Q: The target is a bacterial BrnT family toxin: MGETVIHGRFEWDKEKEMLNMKKHGISFEEILPMFDDPLFWEREDFIHSSLDEIRYIGTAKVNGFAVIVSSYTERERIRIISARASTKEEERFYEQWCKQFYN

The starting design is a 66-residue minibinder: SKEQEERAKELVNILFTLYVTATDEEDEESIAVAKKLLEKAEREGKPLTLTEEEMEQVEKAIEKLQ

Folding the sequences together gives this model.
Amino acid sequence: MGETVIHGRFEWDKEKEMLNMKKHGISFEEILPMFDDPLFWEREDFIHSSLDEIRYIGTAKVNGFAVIVSSYTERERIRIISARASTKEEERFYEQWCKQFYN
Amino acid sequence: SKEQEERAKELVNILFTLYVTATDEEDEESIAVAKKLLEKAEREGKPLTLTEEEMEQVEKAIEKLQ
Repeated sequence: MGETVIHGRFEWDKEKEMLNMKKHGISFEEILPMFDDPLFWEREDFIHSSLDEIRYIGTAKVNGFAVIVSSYTERERIRIISARASTKEEERFYEQWCKQFYN
Repeated sequence: SKEQEERAKELVNILFTLYVTATDEEDEESIAVAKKLLEKAEREGKPLTLTEEEMEQVEKAIEKLQ
């Protein structure tokens, strides 16, 4: 159950993906396009980062309507830890602020 | 100023991170802190600044979630 899935430049713990699907109804494979979205908003998750591992939170639209919030780390590959649909409030903040960080 | 704009962007990143994390952990008190200050940023429309009290609220919420 501690199996790591390798998917191109991405990786994840299979058990974590199964738990994420149970809790949020989202697989890690289906959210991968968010990382190539021109409005992808990445920021350091200073709450969960440590000296040995920097965590990030990413937000972007997937499938035109779903604004996804993902948690991940970066080493050789992007390691996905969790992903969920945004709340309506998170979507509102994302729409307002994401362009300021890319333009 | 450029320094004020960069600091304001940093504060927004901090507040949104706090909001997302507090939402994941269902911590209503921390959600309220982050939401209030993000709404302040919306109202002012210019570089966000936090009072000493507001910064203490943010720091307290961060400590709670760590």

Where do they meet?

A: The binder's three helices cover a site with two sides. One is helical, with target Phe93, Trp97 and Phe101 alongside charged Glu89, Glu90 and Arg92. The other has target Trp41, Arg43, Ile57 and Arg84 on strands, and Phe46, Ile47 and His48 in a loop. All structures and outcomes here are computed predictions, not laboratory measurements.

Q: What does Asn13→Gln do in the binder's first helix?

A: The candidate ranks about the same. Asn13 rests against target Arg43 and Phe101, while the longer glutamine meets target Trp41 instead, apparently an even trade. The starting sequence remains the working design.

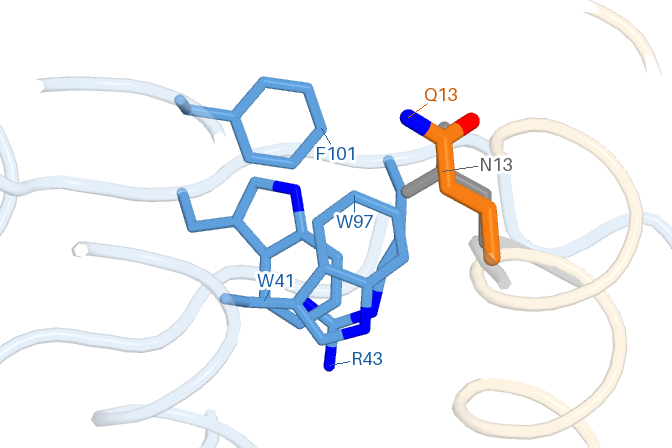
Asn13→Gln, with the old side chain gray, the new one orange, and target Trp41, Arg43, Trp97 and Phe101 blue. These views use one predicted model apiece and draw its polar contacts as dashes; the text counts only contacts that most of the models share.

Q: What about Asn13→Met/Tyr19→Asn/Thr23→Ser/Ala41→Gly?

A: It ranks far worse and cannot be placed reliably on the target. Binder Tyr19 gives up the ring that covers target Glu89, Glu90 and Phe93, and glycine may loosen the second helix opposite target Trp97. Either could matter, but the substitutions cannot be judged separately.

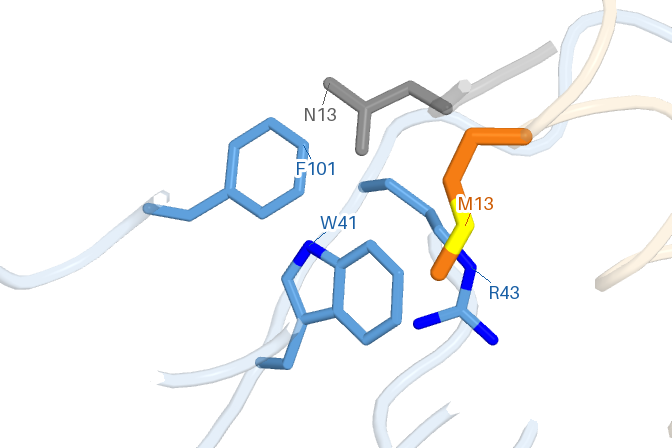
Asn13→Met, laid onto the earlier design's pose, with target Trp41, Arg43 and Phe101.

Q: And Ala41→Phe, in the second helix?

A: The modelled interaction gets stronger. Alanine reaches only target Trp97, whereas phenylalanine spans Gln96, Trp97, Gln100 and Phe101. The broad ring probably buries surface that a methyl group leaves open. Binder Glu39 also loses an unfavorable approach to target Glu89. Phe41 joins the working design.

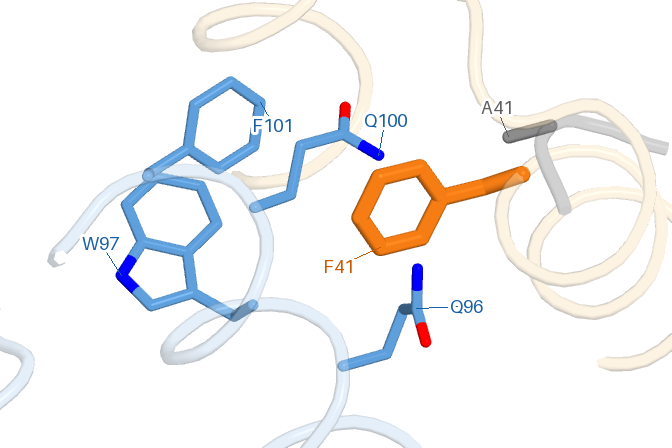
Ala41→Phe with target Gln96, Trp97, Gln100 and Phe101.

Q: How does Leu38→Val fare, a turn earlier?

A: It is expected to reduce affinity, so leucine stays. Both residues touch target Phe93, but with valine the neighboring contacts rearrange, and binder Glu39 loses target Arg92 and Phe93. Valine's shorter reach and poorer fit to a helix may be responsible.

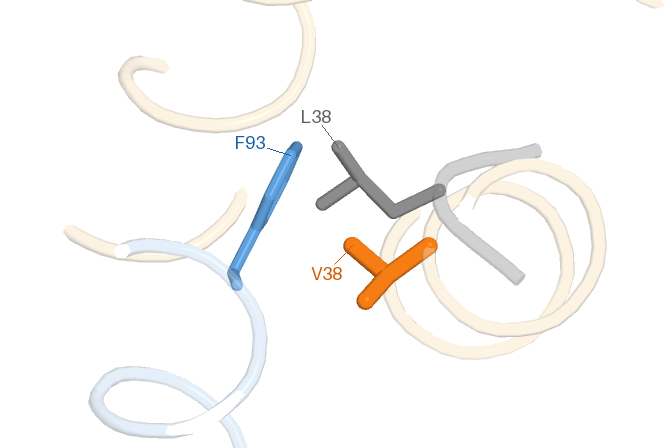
Leu38→Val beside target Phe93.

Q: What happens with Val20→Ser in the first helix?

A: This candidate ranks worse. Valine sits against target Ile57, while serine instead forms hydrogen bonds with target Arg43 and Glu90. Polar groups must shed water to pair up, so these bonds may not repay the lost hydrophobic contact.

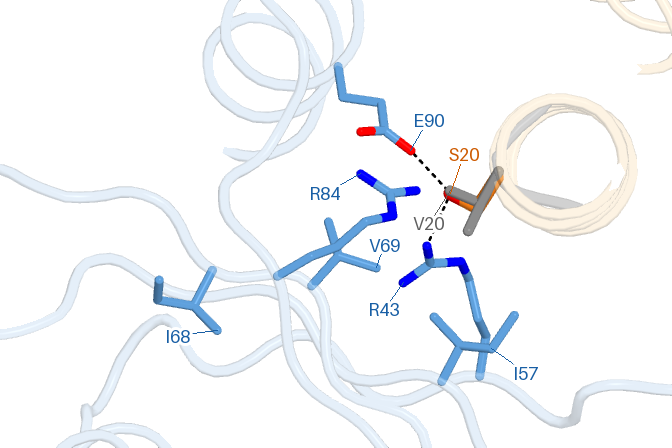
Val20→Ser with target Arg43, Ile57, Ile68 and Glu90.

Q: And Thr17→Asp, on the same helix?

A: The modelled interaction gets weaker. Threonine lies against target Phe46. Aspartate hydrogen-bonds to that residue's backbone and touches target Ile47, but also brings its negative charge close to target Asp45. Repulsion plausibly outweighs the new bond.

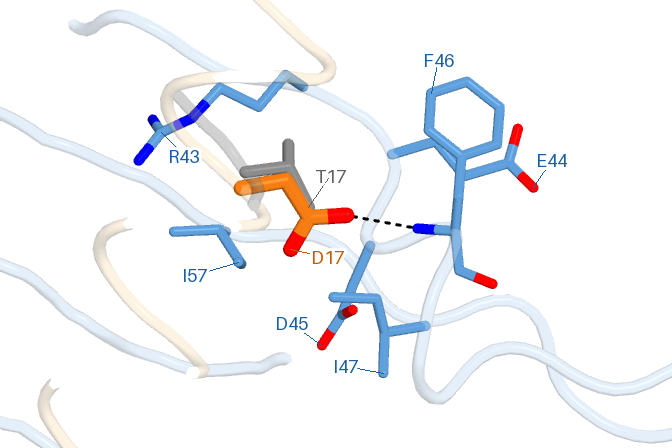
Thr17→Asp with target Asp45, Phe46 and Ile47.

Q: What does Glu42→Leu do in the second helix?

A: The ranking hardly moves, and glutamate stays. Its salt bridge with target Arg92 disappears in this candidate, but leucine leans on that arginine and keeps contact with target Phe93 and Gln96. Nonpolar packing seems able to stand in for the charge pair.

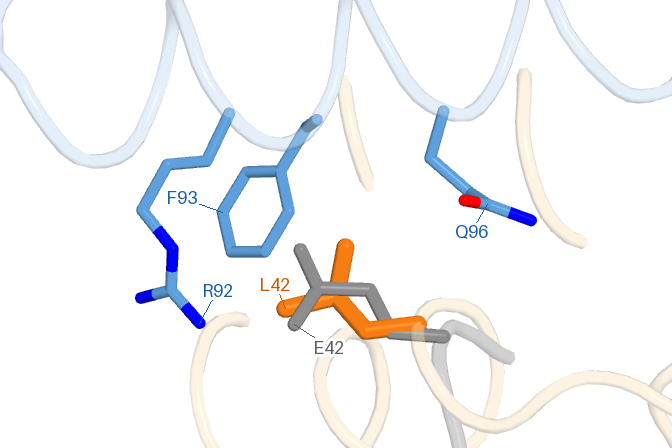
Glu42→Leu with target Arg92, Phe93 and Gln96.

Q: What about reversing a charge on that helix, with Lys35→Asp?

A: Predicted affinity is essentially unchanged, and the substitution is not kept. In the working design, lysine only grazes target Glu89 and Phe93, and aspartate is similarly distant from target Arg92 and Phe93. Neither appears engaged enough to matter much.

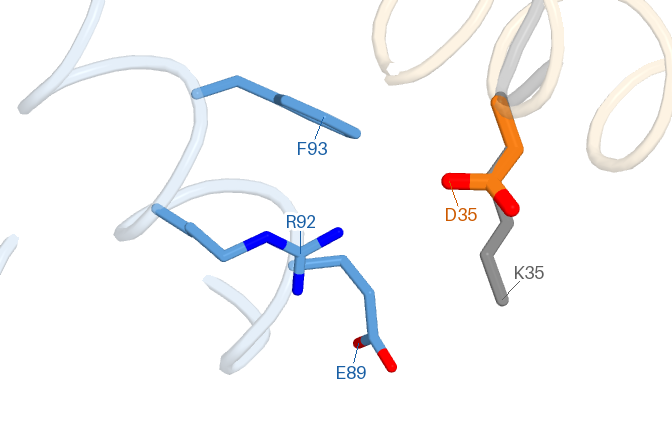
Lys35→Asp with target Glu89, Arg92 and Phe93.

Q: How does Lys9→Phe/Asn13→Gln/Asp24→Gln/Ile62→Asp compare?

A: It ranks far worse. Binder Phe9 meets target Trp97 and Phe101 as lysine does, and Gln13 alone makes little difference in the starting design. Suspicion therefore falls on binder Gln24, which loses the salt bridge to target Arg84, and binder Asp62, in the third helix, which nearly lets go of target Phe46. Neither effect is isolated.

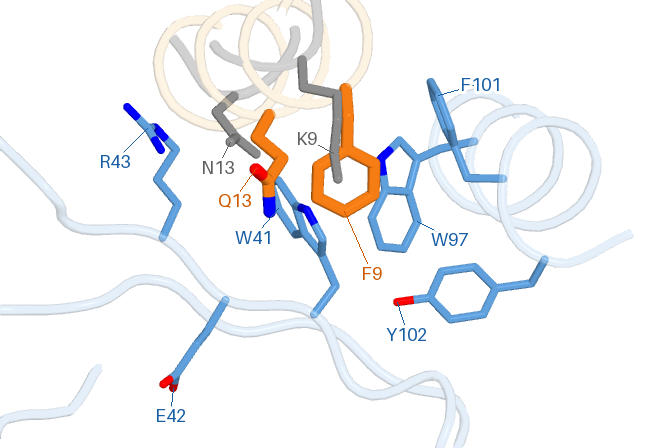
Asn13→Gln and Lys9→Phe with target Trp41, Arg43, Trp97 and Phe101.

Q: And Phe41→Leu?

A: The modelled interaction gets much weaker. Leucine makes no lasting contact where the ring covers target Gln96, Trp97, Gln100 and Phe101. Together with the alanine result, this suggests that hydrophobicity alone is insufficient, and that the position needs the ring's reach and flat face.

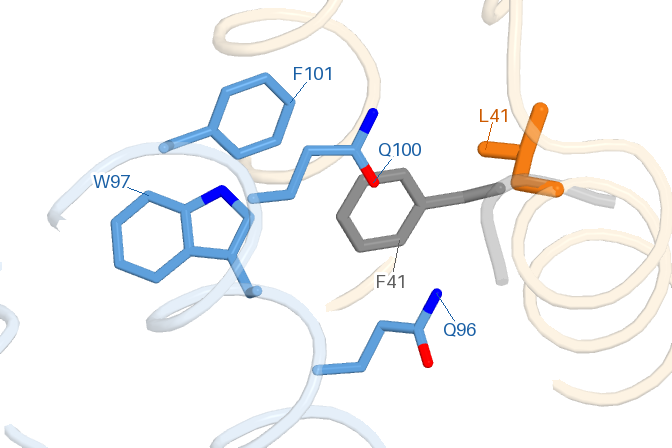
Phe41→Leu with target Gln96, Trp97, Gln100 and Phe101.

Q: What comes of Thr23→Ile, late in the first helix?

A: It is expected to enhance affinity. Threonine merely brushes target Arg84, Thr87 and Glu90, while isoleucine settles against Glu90. Even a charged residue has a carbon stem, which may suit the larger nonpolar side chain. Ile23 is carried forward alongside Phe41.

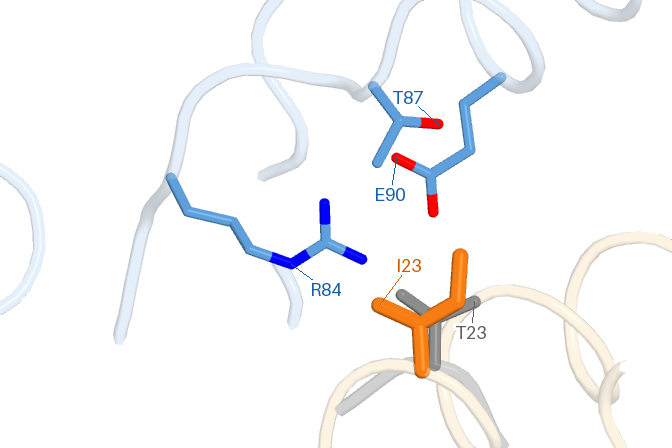
Thr23→Ile with target Arg84, Thr87 and Glu90.

Q: What about Asn13→Ser?

A: The two designs rank about level, so asparagine stays. In the working design it hydrogen-bonds to target Trp41 and touches target Arg43 and Trp97. Serine scarcely reaches any of them, which suggests that those contacts add little overall.

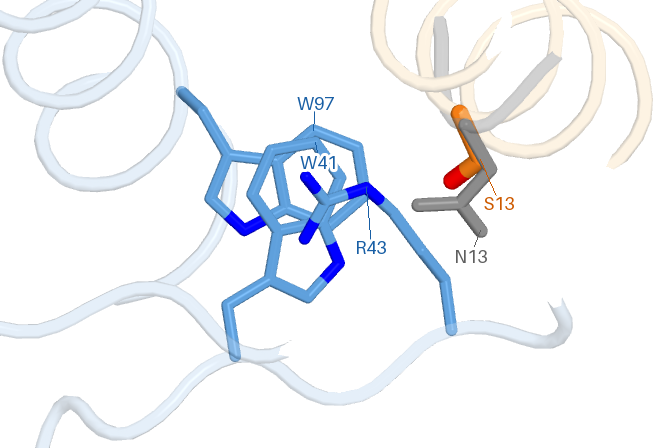
Asn13→Ser with target Trp41, Arg43 and Trp97.

Q: How does Phe16→Arg/Val20→Ile/Thr21→Asn/Glu42→Gln do?

A: Predicted affinity falls sharply. Binder Phe16 nestles among target Trp41, Arg43, Glu90 and Phe93; arginine keeps only Phe93 of these and bonds to target Gln96. Binder Gln42 loses the salt bridge to target Arg92. Meanwhile, binder Ile20 retains target Ile57, and binder Asn21 adds hydrogen bonds to target Asp45 and His48. Replacing the central ring with a charge is a likely cause, though the other substitutions may contribute.

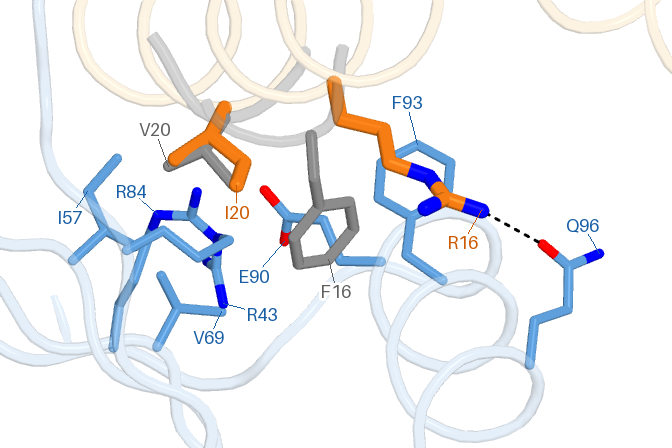
Val20→Ile and Phe16→Arg with target Arg43, Ile57, Glu90, Phe93 and Gln96.

Q: And Tyr19→Phe, in the first helix?

A: The modelled interaction holds steady, and the working design is unchanged. Removing the hydroxyl removes a hydrogen bond to target Glu89, but the ring still covers Glu89, Glu90 and Phe93. The ring seems to be the useful part.

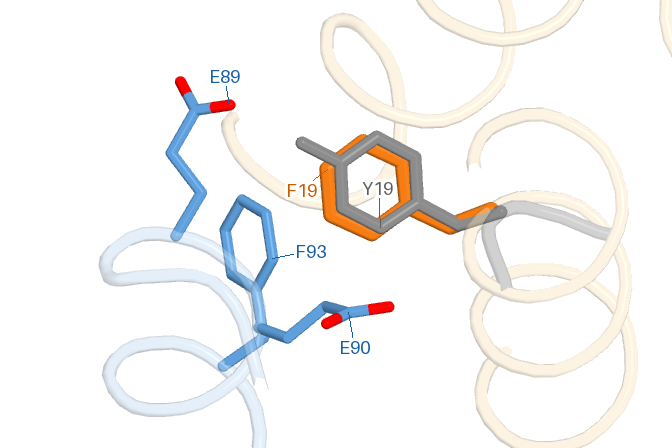
Tyr19→Phe with target Glu89, Glu90 and Phe93.

Q: What happens with Lys9→Met/Ile14→Arg/Tyr19→Arg/Glu39→Asp?

A: The candidate ranks far worse, with no dependable bound arrangement from which to read new contacts. Arginines replace binder Ile14, which meets target Phe46, and binder Tyr19, which meets target Phe93. Lost hydrophobic packing is a reasonable guess, and the nearby target glutamates do not rescue the combination.

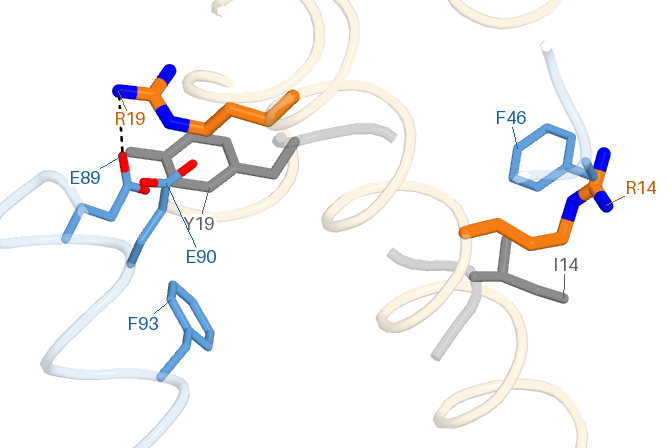
Tyr19→Arg and Ile14→Arg with target Phe46, Glu89, Glu90 and Phe93.

Q: What about Asn13→Ser/Tyr19→Phe/Val33→Thr/Lys35→Tyr?

A: It ranks better, and all four substitutions enter the working design. Binder Lys35, by now in a salt bridge with target Glu89, gives way to a tyrosine that lies across target Glu89, Arg92 and Phe93 and hydrogen-bonds to Arg92. Binder Ser13 and Phe19 are each neutral alone, and position 33 has no stable target contact before or after. That points toward Tyr35, although a combined effect remains possible.

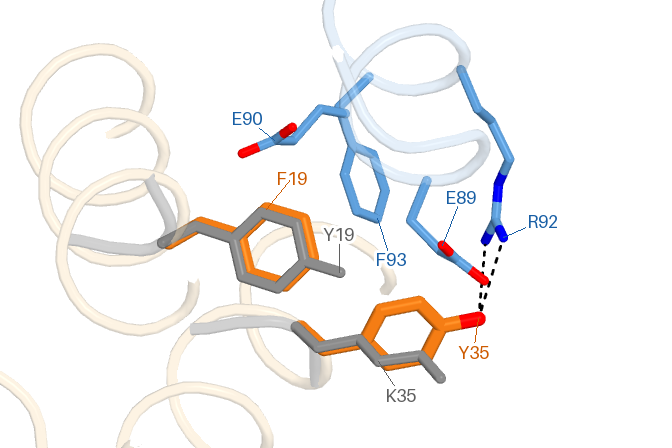
Tyr19→Phe and Lys35→Tyr with target Glu89, Glu90, Arg92 and Phe93.

Q: And Glu5→Ser/Leu38→Tyr/Glu42→Lys/Leu65→Phe?

A: This is expected to reduce affinity greatly. Binder Lys42 cannot form the salt bridge with target Arg92, and binder Ser5 hardly reaches target Phe101. Binder Tyr38 meets target Arg92 and Phe93 while binder Tyr35 loses both, so the tyrosines may compete for one surface. Binder Phe65 keeps the contact with target Ile47. No single substitution can be assigned the loss.

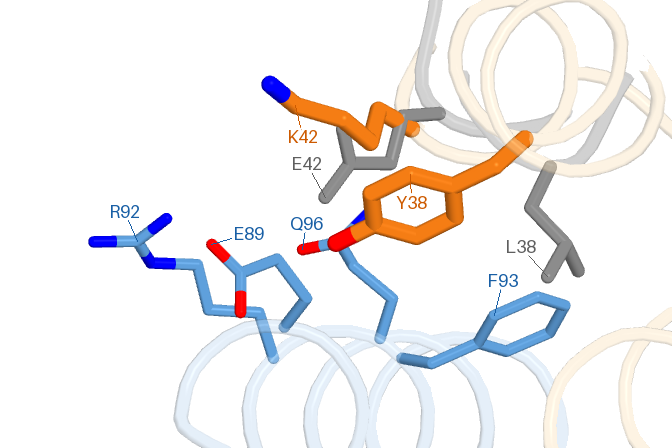
Leu38→Tyr and Glu42→Lys with target Glu89, Arg92, Phe93 and Gln96.

Q: Which design ranks best overall?

A: The one carrying Asn13→Ser/Tyr19→Phe/Thr23→Ile/Val33→Thr/Lys35→Tyr/Ala41→Phe: SKEQEERAKELVSILFTLFVTAIDEEDEESIATAYKLLEKFEREGKPLTLTEEEMEQVEKAIEKLQ

It ranks far better than the start, and its interface is predicted with confidence.

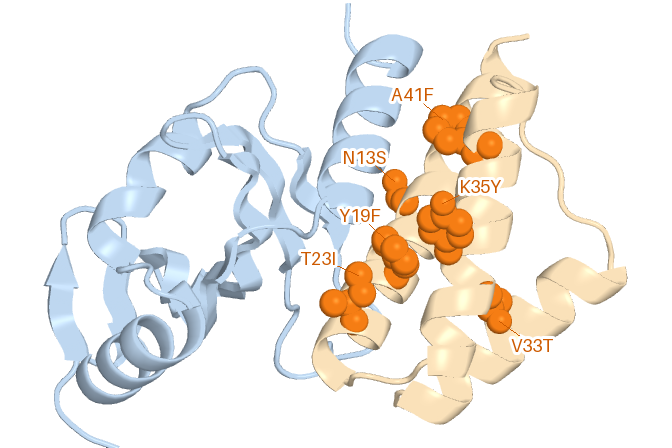
The final complex, with the target pale blue, the binder pale orange, and side chains that differ from the start as orange spheres.

Q: What does this target want from a binder?

A: The predictions favor broad packing against the target's helical side. The clearest evidence is for an aromatic ring at binder position 41, by target Gln96, Gln100 and Phe101, and isoleucine at 23, by target Glu90. Around target Phe93, they favor leucine at binder position 38 and, judging from combined substitutions, rings at 16, 19 and 35.

Across the site, they favor nonpolar binder Val20 against target Ile57 and uncharged binder Thr17 against target Phe46. The best design also keeps its own Ile14, Ile62 and Leu65 on the target loop and its Asp24 paired with target Arg84, though none is tested alone. Binder position 13 tolerates several polar residues, and 42 accepts glutamate or leucine.

The predictions disfavor smaller side chains at binder positions 38 and 41, an acid near target Asp45 and, less certainly, charges in place of hydrophobic contacts. A new hydrogen bond is no assurance of a better design when it costs packing.